The target was a thioredoxin domain-containing protein, a member of a fold family known for the pair of cysteines that often carries out thiol–disulfide exchange.

Target sequence: MKYLVTAVMLMLFVSCKDSAKENTFKEVDFSQLEHVLNKQDNKTYVVNFWATWCAPCVKELPYFEKLNKDYKDKNVEVILVSLDFPKHFDTKLKTFVKENQLQSQLYALNDMDSNTWIPKVDKDWSGAIPATLIFNSKKRAFYEQPFEYNQLQDTLNQFLN

The binding site lay around this cysteine motif and the loops and helices beside it, and the starting design was a helical minibinder of 72 residues.

Starting sequence: LTEAELAEFRRLFRILVRQGAYLGNLPSEERNAAAREYPPGSVDVEAYYRVMELADKATGEDPYEYYRRRFQ

A model of the two together, with the target as the first chain:
């Protein structure tokens, strides 16, 4: 009887830690992603559209990871949305996420109808990446541009306070 | 591929390479190292999806291997 109670407590602690260590992404279609992009809460969201095949995107990923870590206590959440080709999710994308230890919230967009969903993200978006959407309850802006960290930080600060 | 599709593939492939799209199978370490040295720029997602669709329709191999075999 006493070993059963101990085993249950141990399993609960192990379960709580596993989610913090996973280098995984959630596969979504655009209707699912759209709910994330239109959240009405008290957070500020920094949504970066990228792919493993996009060299300029990969160059700036460390800046978004740093932003997520440094602004954690300011109610900021970084979201990385991969536009990798779906047949590469279990290969190139999964390996990249694990080897680069990406810690931000990750989605892989499985929706090849980009002509339909690109304008729904922002009407002026050409469909080029890297691209970043920043929003909260008060302000929303889209940036079809690469960032250096200080520029990204200055841009985010316009949404805080 | 039709003649028009082949011409479209060739055109888009060359654009994507200039933009910094990886159209082959680079190991993660080489990709990350190359990306750190890459100048600022942007890559066309629709062109990438179209090139991937055309390569799949043709043979299913990655676009770099298809391009090399077909046009070299």
């Amino acid at each position: 009887m006493k070993y059963l109670v101990t085993a249950v407590m141990l399993m609960l602690f192990v379960s709580c830690k596993d989610s913090a260590k996973e280098n995984t992404f959630k596969e979504v279609d655009f209707s699912q992603l759209e709910h994330v992009l239109n959240k009405q809460d008290n957070k500020t969201y920094v949504v970066n559209f990228w792919a493993t095949w996009c060299a300029p995107c990969v160059k700036e990923l460390p800046y978004f990871e740093k932003l997520n870590k440094d602004y954690k206590d300011k109610n900021v959440e970084v979201i990385l949305v991969s536009l990798d080709f779906p047949k590469h999710f279990d290969t190139k994308l999964k390996t990249f996420v694990k080897e680069n230890q990406l810690q931000s919230q990750l989605y892989a967009l499985n929706d090849m109808d980009s002509n339909t969903w690109i304008p729904k993200v922002d009407k002026d978006w050409s469909g080029a990446i890297p691209a970043t959407l920043i929003f909260n309850s008060k302000k929303r802006a889209f940036y079809e541009q690469p960032f250096e960290y200080n520029q990204l930080q200055d841009t985010l600060n316009q949404f805080l306070n | 591929l039709t003649e028009a599709e082949l011409a479209e593939f060739r055109r888009l492939f060359r654009i994507l390479v200039r933009q910094g799209a990886y159209l082959g199978n680079l190991p993660s370490e080489e990709r990350n190292a190359a990306a750190r040295e890459y100048p600022p720029g942007s890559v066309d997602v629709e062109a990438y999806y179209r090139v991937m669709e055309l390569a799949d329709k043709a043979t299913g191999e990655d676009p770099y291997e298809y391009y090399r075999r077909r046009f070299q």

At the center of the site, target residues W53, C54, A55 and P56 formed a largely nonpolar surface, extended by L83, F85 and I129 and bordered by the polar K87, K92, E99 and N100. All structures and effects on binding were computed rather than measured, and the predictions may be mistaken.

## Trial 1: Positions 22, 35 and 45

Y22→K/A35→V/V45→I was predicted to weaken binding greatly relative to the starting design, which remained the current lead. Binder Y22, in a loop, had rested on target W53 and A55. In helix 2, A35 had met target A55 and V58, and in helix 3, V45 had fitted against target L83, G127 and I129. The variant could not be placed reliably. A charge on a nonpolar surface or extra bulk at either helical position could have been responsible.

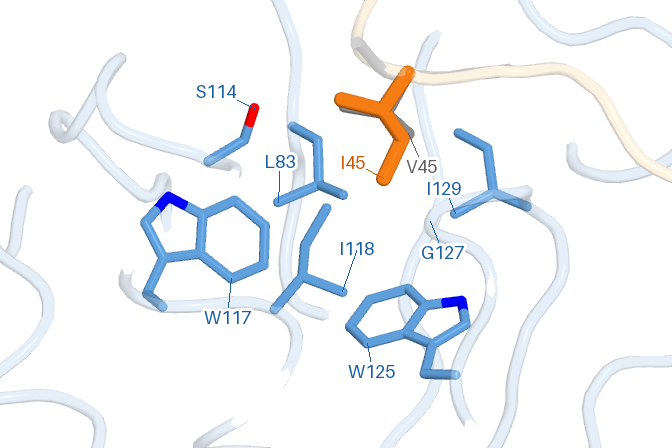
V45→I is shown with the old side chain in gray, the new one in orange, and target residues including L83, G127 and I129 in blue. Here and below, any dashes link polar atoms that lie close in one sampled model; some don't hold up in repeat predictions, and the text doesn't count them.

## Trial 2: Positions 35, 46 and 56

By the model, A35→V/E46→D/D56→S was much less likely to bind, and it was discarded. Besides enlarging A35, it shortened two side chains in binder helix 3: E46, which had leaned on target I118, and D56, which had formed a salt bridge with target K87. Serine cannot supply that charge, but with no dependable structure for the complex, the loss could not be assigned to one substitution.

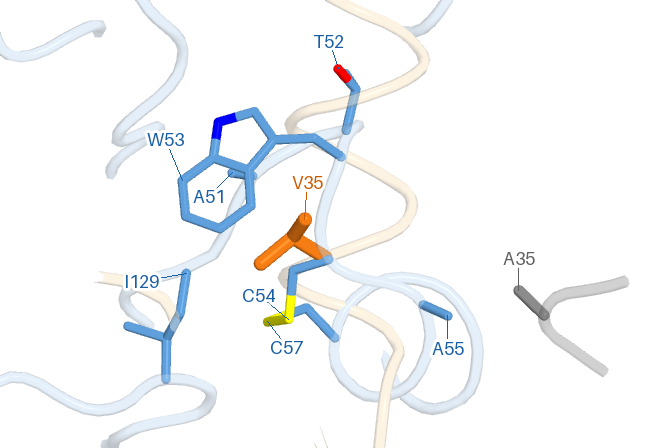
A35→V is shown with the variant laid onto the earlier design's pose, near target T52, W53, C54 and A55.

## Trial 3: Position 38

Y38→T was predicted to strengthen binding and became the current lead. The tyrosine in this binder loop had contacted target A55. Threonine kept that contact, added target P56, and made a hydrogen bond through its backbone to target K59. The smaller side chain probably let the loop settle closer to the target helix.

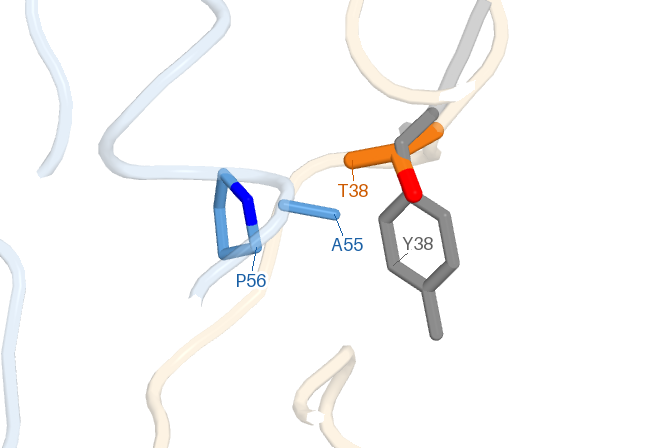
Y38→T is shown beside target A55 and P56.

## Trial 4: Position 41

The predicted effect of G41→P was strongly negative, and glycine stayed. Both residues only grazed the target around P56 and P130, but with proline, binder T38 lost its contacts with target A55, P56 and K59. A new contact between binder E53 and target F85 did not compensate. Glycine permits backbone angles that proline forbids, so the substitution may have distorted the loop.

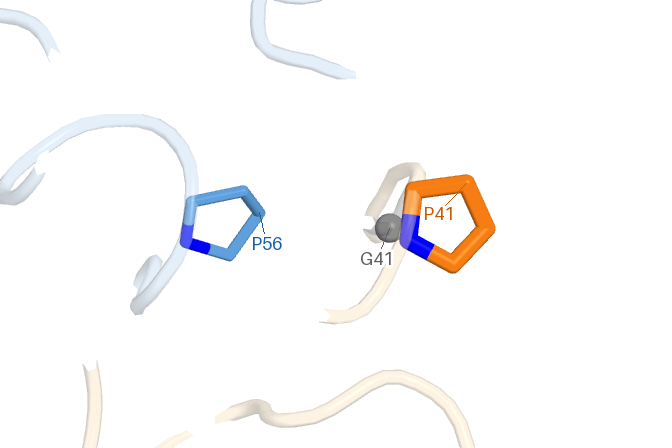
G41→P is shown next to target P56.

## Trial 5: Position 52

M52→E was expected to reduce affinity sharply and was not kept. Methionine, in binder helix 3, had lain against target F85. Glutamate still touched that ring and added a hydrogen bond to target H88, while binder Y22 and T38 lost contact with target A55 and P56, respectively. Stripping water from a carboxylate beside an aromatic ring plausibly cost more than the hydrogen bond returned.

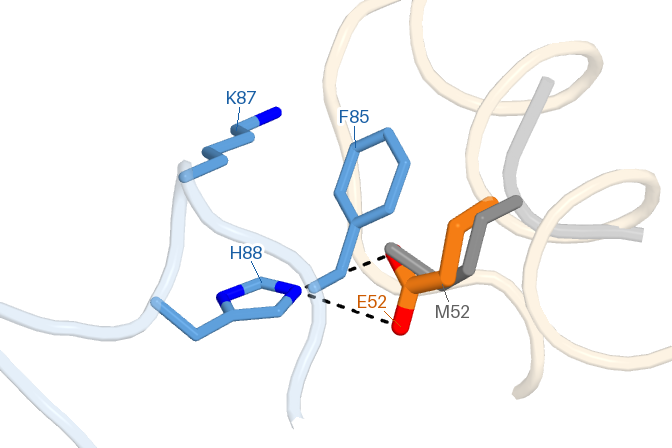
M52→E is shown with target F85, K87 and H88.

## Trial 6: Position 34

A34→L left predicted binding essentially unchanged, and the current lead stood. Neither side chain at this position in binder helix 2 made a lasting contact with the target, so the extra nonpolar surface apparently had nothing to cover. Contacts appeared elsewhere, including one between binder N25 and target K92, without a clear benefit.

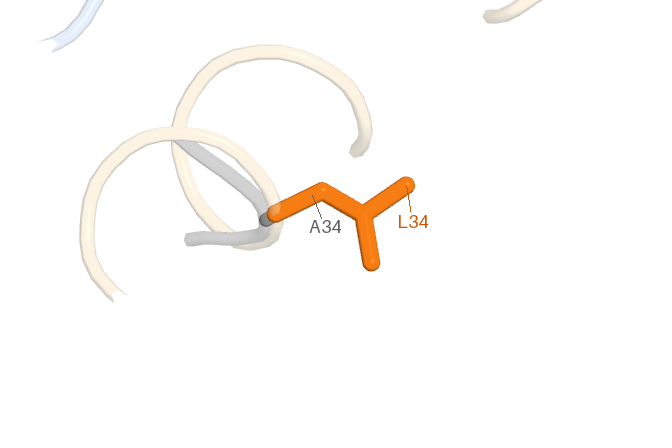
A34→L is shown with no target residue close enough to be drawn.

## Trial 7: Position 28

S28→P was superior by the score and was carried forward. Serine had formed a hydrogen bond with target E99, whereas proline had no persistent partner in this structure, so the contacts did not explain the gain. One possibility was that proline, often well tolerated in the first turn of a helix, steadied the beginning of binder helix 2.

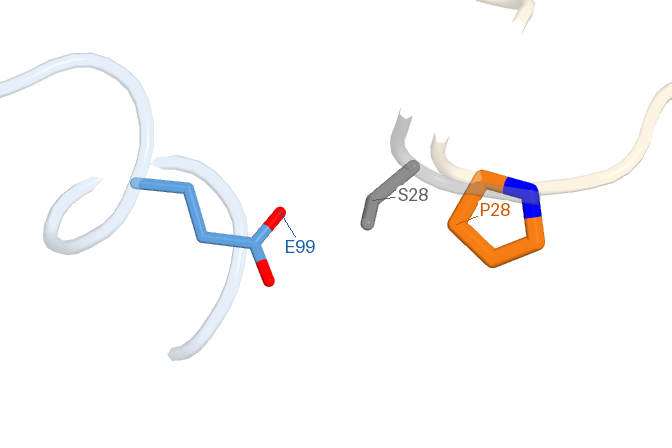
S28→P is shown near target E99.

## Trial 8: Positions 20, 48 and 64

G20→D/Y48→Q/Y64→F was predicted to weaken binding severely and was dropped. Binder loop residue G20 had shared a backbone hydrogen bond with target A55. Y48 in helix 3 had pressed against target W53, which Y64 in helix 4 only brushed. No trustworthy arrangement emerged for the variant. Aspartate may have disturbed the loop, or polar glutamine may have suited the tryptophan poorly, but the effects were inseparable.

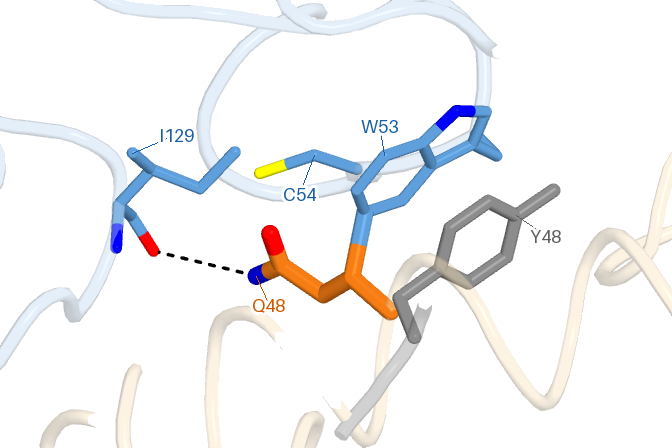
Y48→Q is shown with target W53, C54 and I129.

## Trial 9: Position 41 in the P28 background

G41→P, now made in the design carrying P28, was much less likely to bind, by the model, and was rejected. Proline turned a glancing contact with target P146 into a firm one, but binder A21 and L23 came away from target W53, and L23 also from C54. A gain at the edge of the site seemed to have come at the expense of its center.

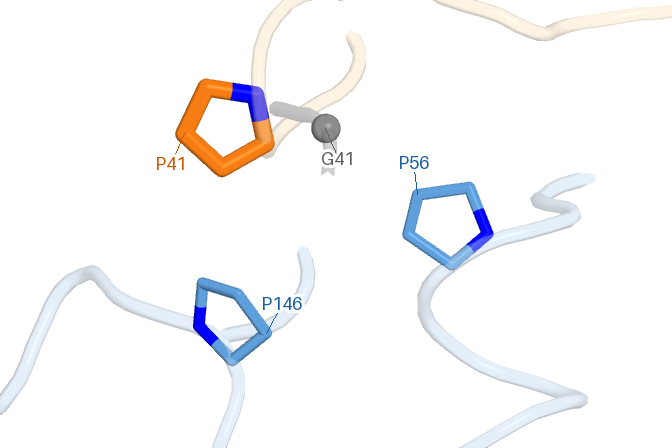
G41→P is shown with target P56 and P146.

## Trial 10: Position 22

Y22→I was expected to enhance affinity and joined the current lead. By this stage, the tyrosine contacted only target A55. Isoleucine covered both target W53 and A55 and restored the backbone hydrogen bond with W53 seen at the start. Binder A21 and L23 gave up contacts with the cysteine motif, while P28 came to rest on target T95, F96 and E99. A compact, branched side chain probably seated the loop better than the long aromatic one.

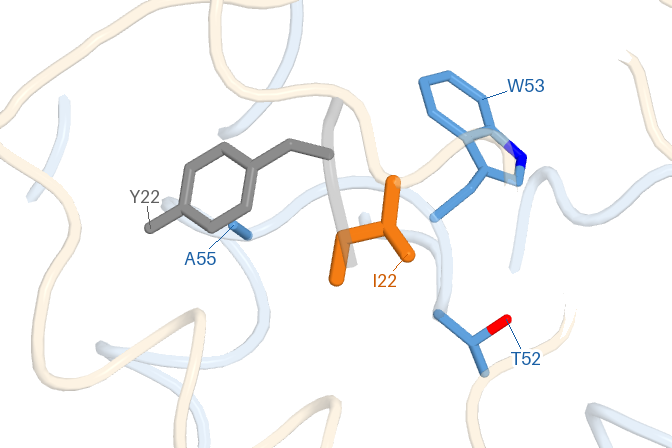
Y22→I is shown beside target T52, W53 and A55.

## Trial 11: Position 44

D44→S had a strongly negative predicted effect and was not retained. Aspartate in this binder loop had only skimmed target G127 and A128, as did serine, which also brushed W53. Binder Y49 lost its side-chain contact with target L83. These small shifts hardly accounted for the outcome. Aspartate often caps the start of a helix, and here it may have helped to position helix 3.

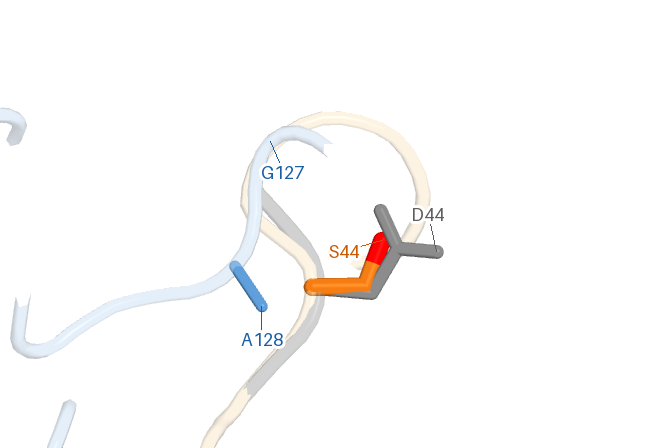
D44→S is shown near target G127 and A128.

## Trial 12: Positions 28, 40 and 41

P28→E/P40→T/G41→K was far inferior by the score, leaving the current lead in place. Glutamate lost proline's contacts with target T95, F96 and E99, perhaps partly through repulsion by E99. In the binder loop, threonine lost a faint contact with target P146, and lysine lay against that residue instead. Both the lost packing and an altered loop shape were plausible causes.

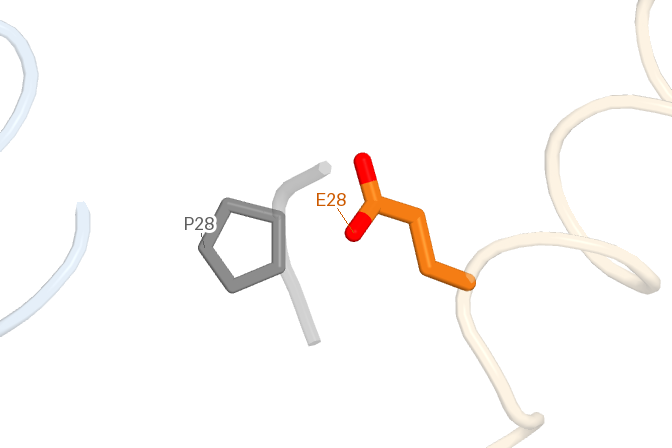
P28→E is shown with the old binder laid onto the new pose and no target residue close enough to be drawn.

## Trial 13: Position 41 in the I22 background

Made alongside I22, G41→P was again predicted to weaken binding greatly and was discarded. Like glycine, proline made only slight contact with target P56 and P130. Binder P40 gained a contact with target P56, but P28 left target T95 and F96, and R31 lost its hydrogen bond to the backbone of target T52. Different contacts had suffered in each background, suggesting that this glycine influenced how the whole binder sat.

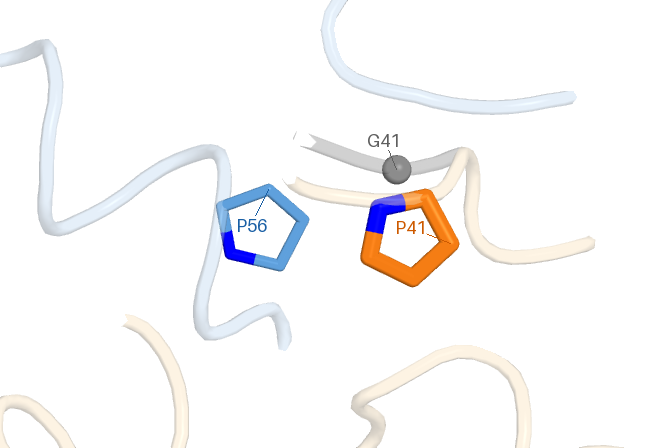
G41→P is shown beside target P56.

## Trial 14: Positions 19, 25 and 62

Q19→M/N25→K/D62→E was expected to reduce affinity substantially and was set aside. Q19 in binder helix 1 had scarcely reached target P56. Loop residues N25 and D62 had both engaged target K92, the latter through a salt bridge. The variant's position on the target was uncertain. A new lysine near K92 could have been repelled, and the longer glutamate could have misaligned the salt bridge, but neither was tested alone.

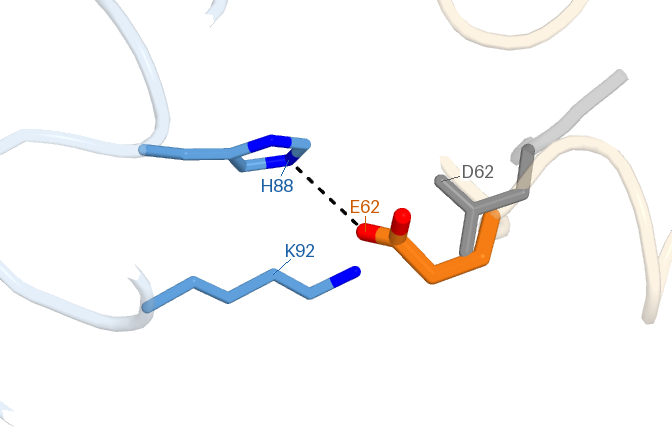
D62→E is shown with target H88 and K92.

## Trial 15: Position 22 revisited

I22→L was inferior by the score, so isoleucine stayed. Leucine preserved the contacts with target W53 and A55, including the backbone hydrogen bond. Farther away, binder E53 and D56 lost packing against target F85 and K87, respectively. The local contacts did not distinguish the two isomers, although isoleucine's branch nearer the backbone may have held the loop in a more suitable shape.

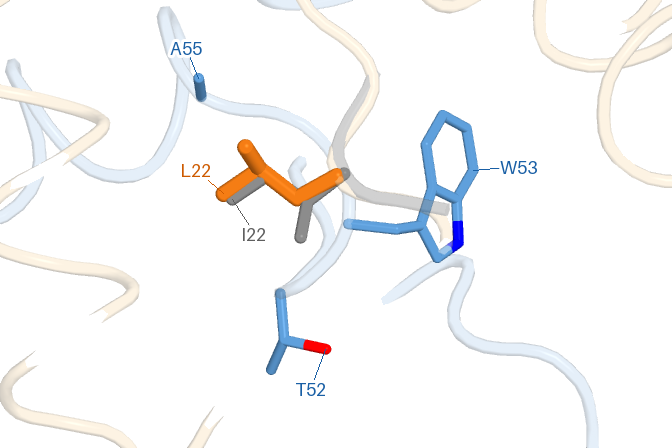
I22→L is shown next to target T52, W53 and A55.

## Trial 16: Position 35

With A35→H, the design was much less likely to bind, by the model, and alanine was retained. Alanine had nestled against target A55, V58 and K59, whereas histidine met only A55. Binder P28, on the same helix, also lost target T95, F96 and E99. The ring probably wedged helix 2 away from the target, a reading consistent with both earlier variants containing A35→V.

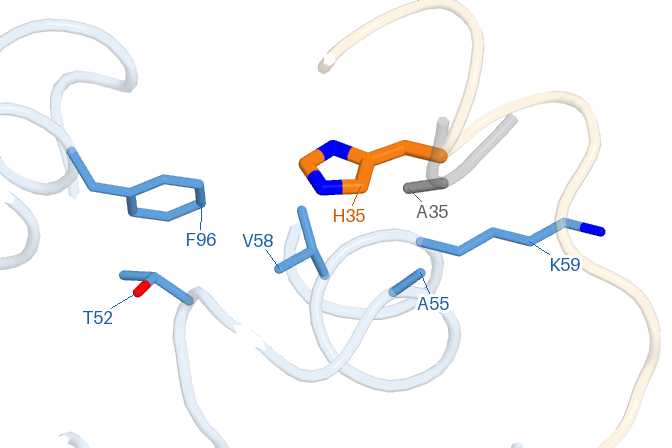
A35→H is shown among target T52, A55, V58, K59 and F96.

## Trial 17: Position 52 revisited

The predicted effect of M52→Y was large and negative, and the current lead was unchanged. Tyrosine kept methionine's contact with target F85 and reached H88. Across the interface, binder I22 lost its hold on target W53 and A55, and L23 moved onto that surface. Since both a charged and an aromatic replacement had fared poorly, the position seemed to favor a side chain that was nonpolar and also flexible.

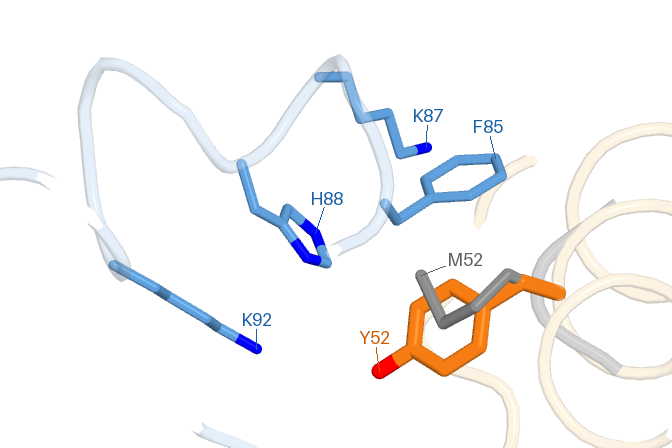
M52→Y is shown with target F85, K87, H88 and K92.

## Trial 18: Positions 31, 46 and 48

R31→I/E46→A/Y48→A was predicted to strengthen binding and became the current lead. In binder helix 2, arginine had contacted target T52 and F96 but placed its positive charge near target K92. Isoleucine gave up a hydrogen bond to T52, removed the like-charge pairing, and fitted against target V58, K92 and F96. In helix 3, position 46 stayed at the fringe of target S114 and N115, while A48 kept tyrosine's contact with target W53 and added F85.

Binder Y49 and M52 gained contacts with target F85 and M112, respectively, although binder D62 lost its salt bridge with K92. Relief of repulsion and a closer approach of helix 3 were both reasonable explanations, and no single substitution could be credited.

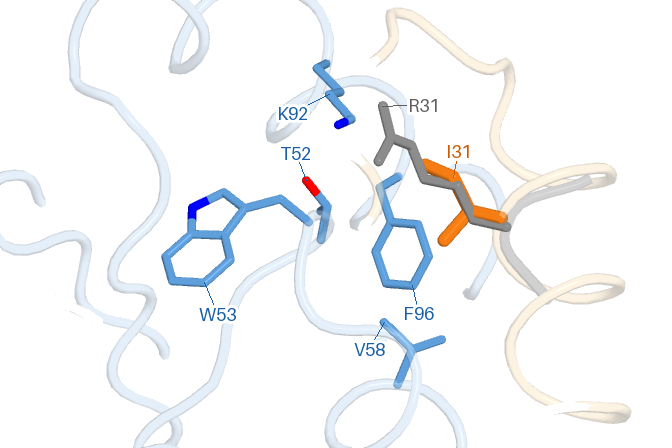
R31→I is shown among target T52, W53, V58, K92 and F96.

## The resulting design

The design from trial 18 was the best overall and was predicted to bind far more strongly than the starting design. It carried Y22→I/S28→P/R31→I/Y38→T/E46→A/Y48→A, and its interface was modelled with confidence.

Final sequence: LTEAELAEFRRLFRILVRQGAILGNLPPEEINAAARETPPGSVDVAAAYRVMELADKATGEDPYEYYRRRFQ

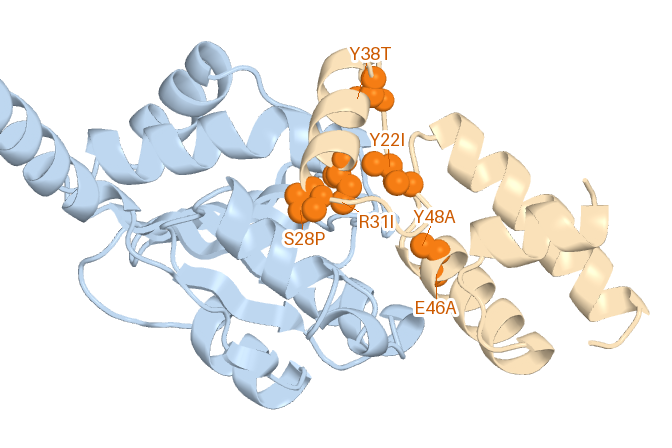
The whole final complex is shown with the target in pale blue, the binder in pale orange, and side chains that differ from the start as orange spheres.

## What the target favored

The predictions favored compact side chains around target W53, A55 and P56, supported by backbone hydrogen bonds. Binder I22, V43 and V45 each combined nonpolar packing with such a bond, to target W53, I129 and G127, respectively, while G20 bonded to target A55 and the small T38 to K59. Along binder helix 2, the nonpolar P28, I31 and A35 covered the target surface around V58 and F96. Along helix 3, a small A48, an aromatic Y49 and a flexible M52 gathered around target F85, although A48 and I31 were only tested as part of a group. Polar pairs completed the rim, notably binder N32 with target N100 and binder D56 with target K87.

The predictions argued against bulk at binder position 35, a charge or a ring at 52, and leucine in place of isoleucine at 22. They also favored keeping G41 and D44, which made little contact with the target but probably shaped the loop that presented V43 and led into V45.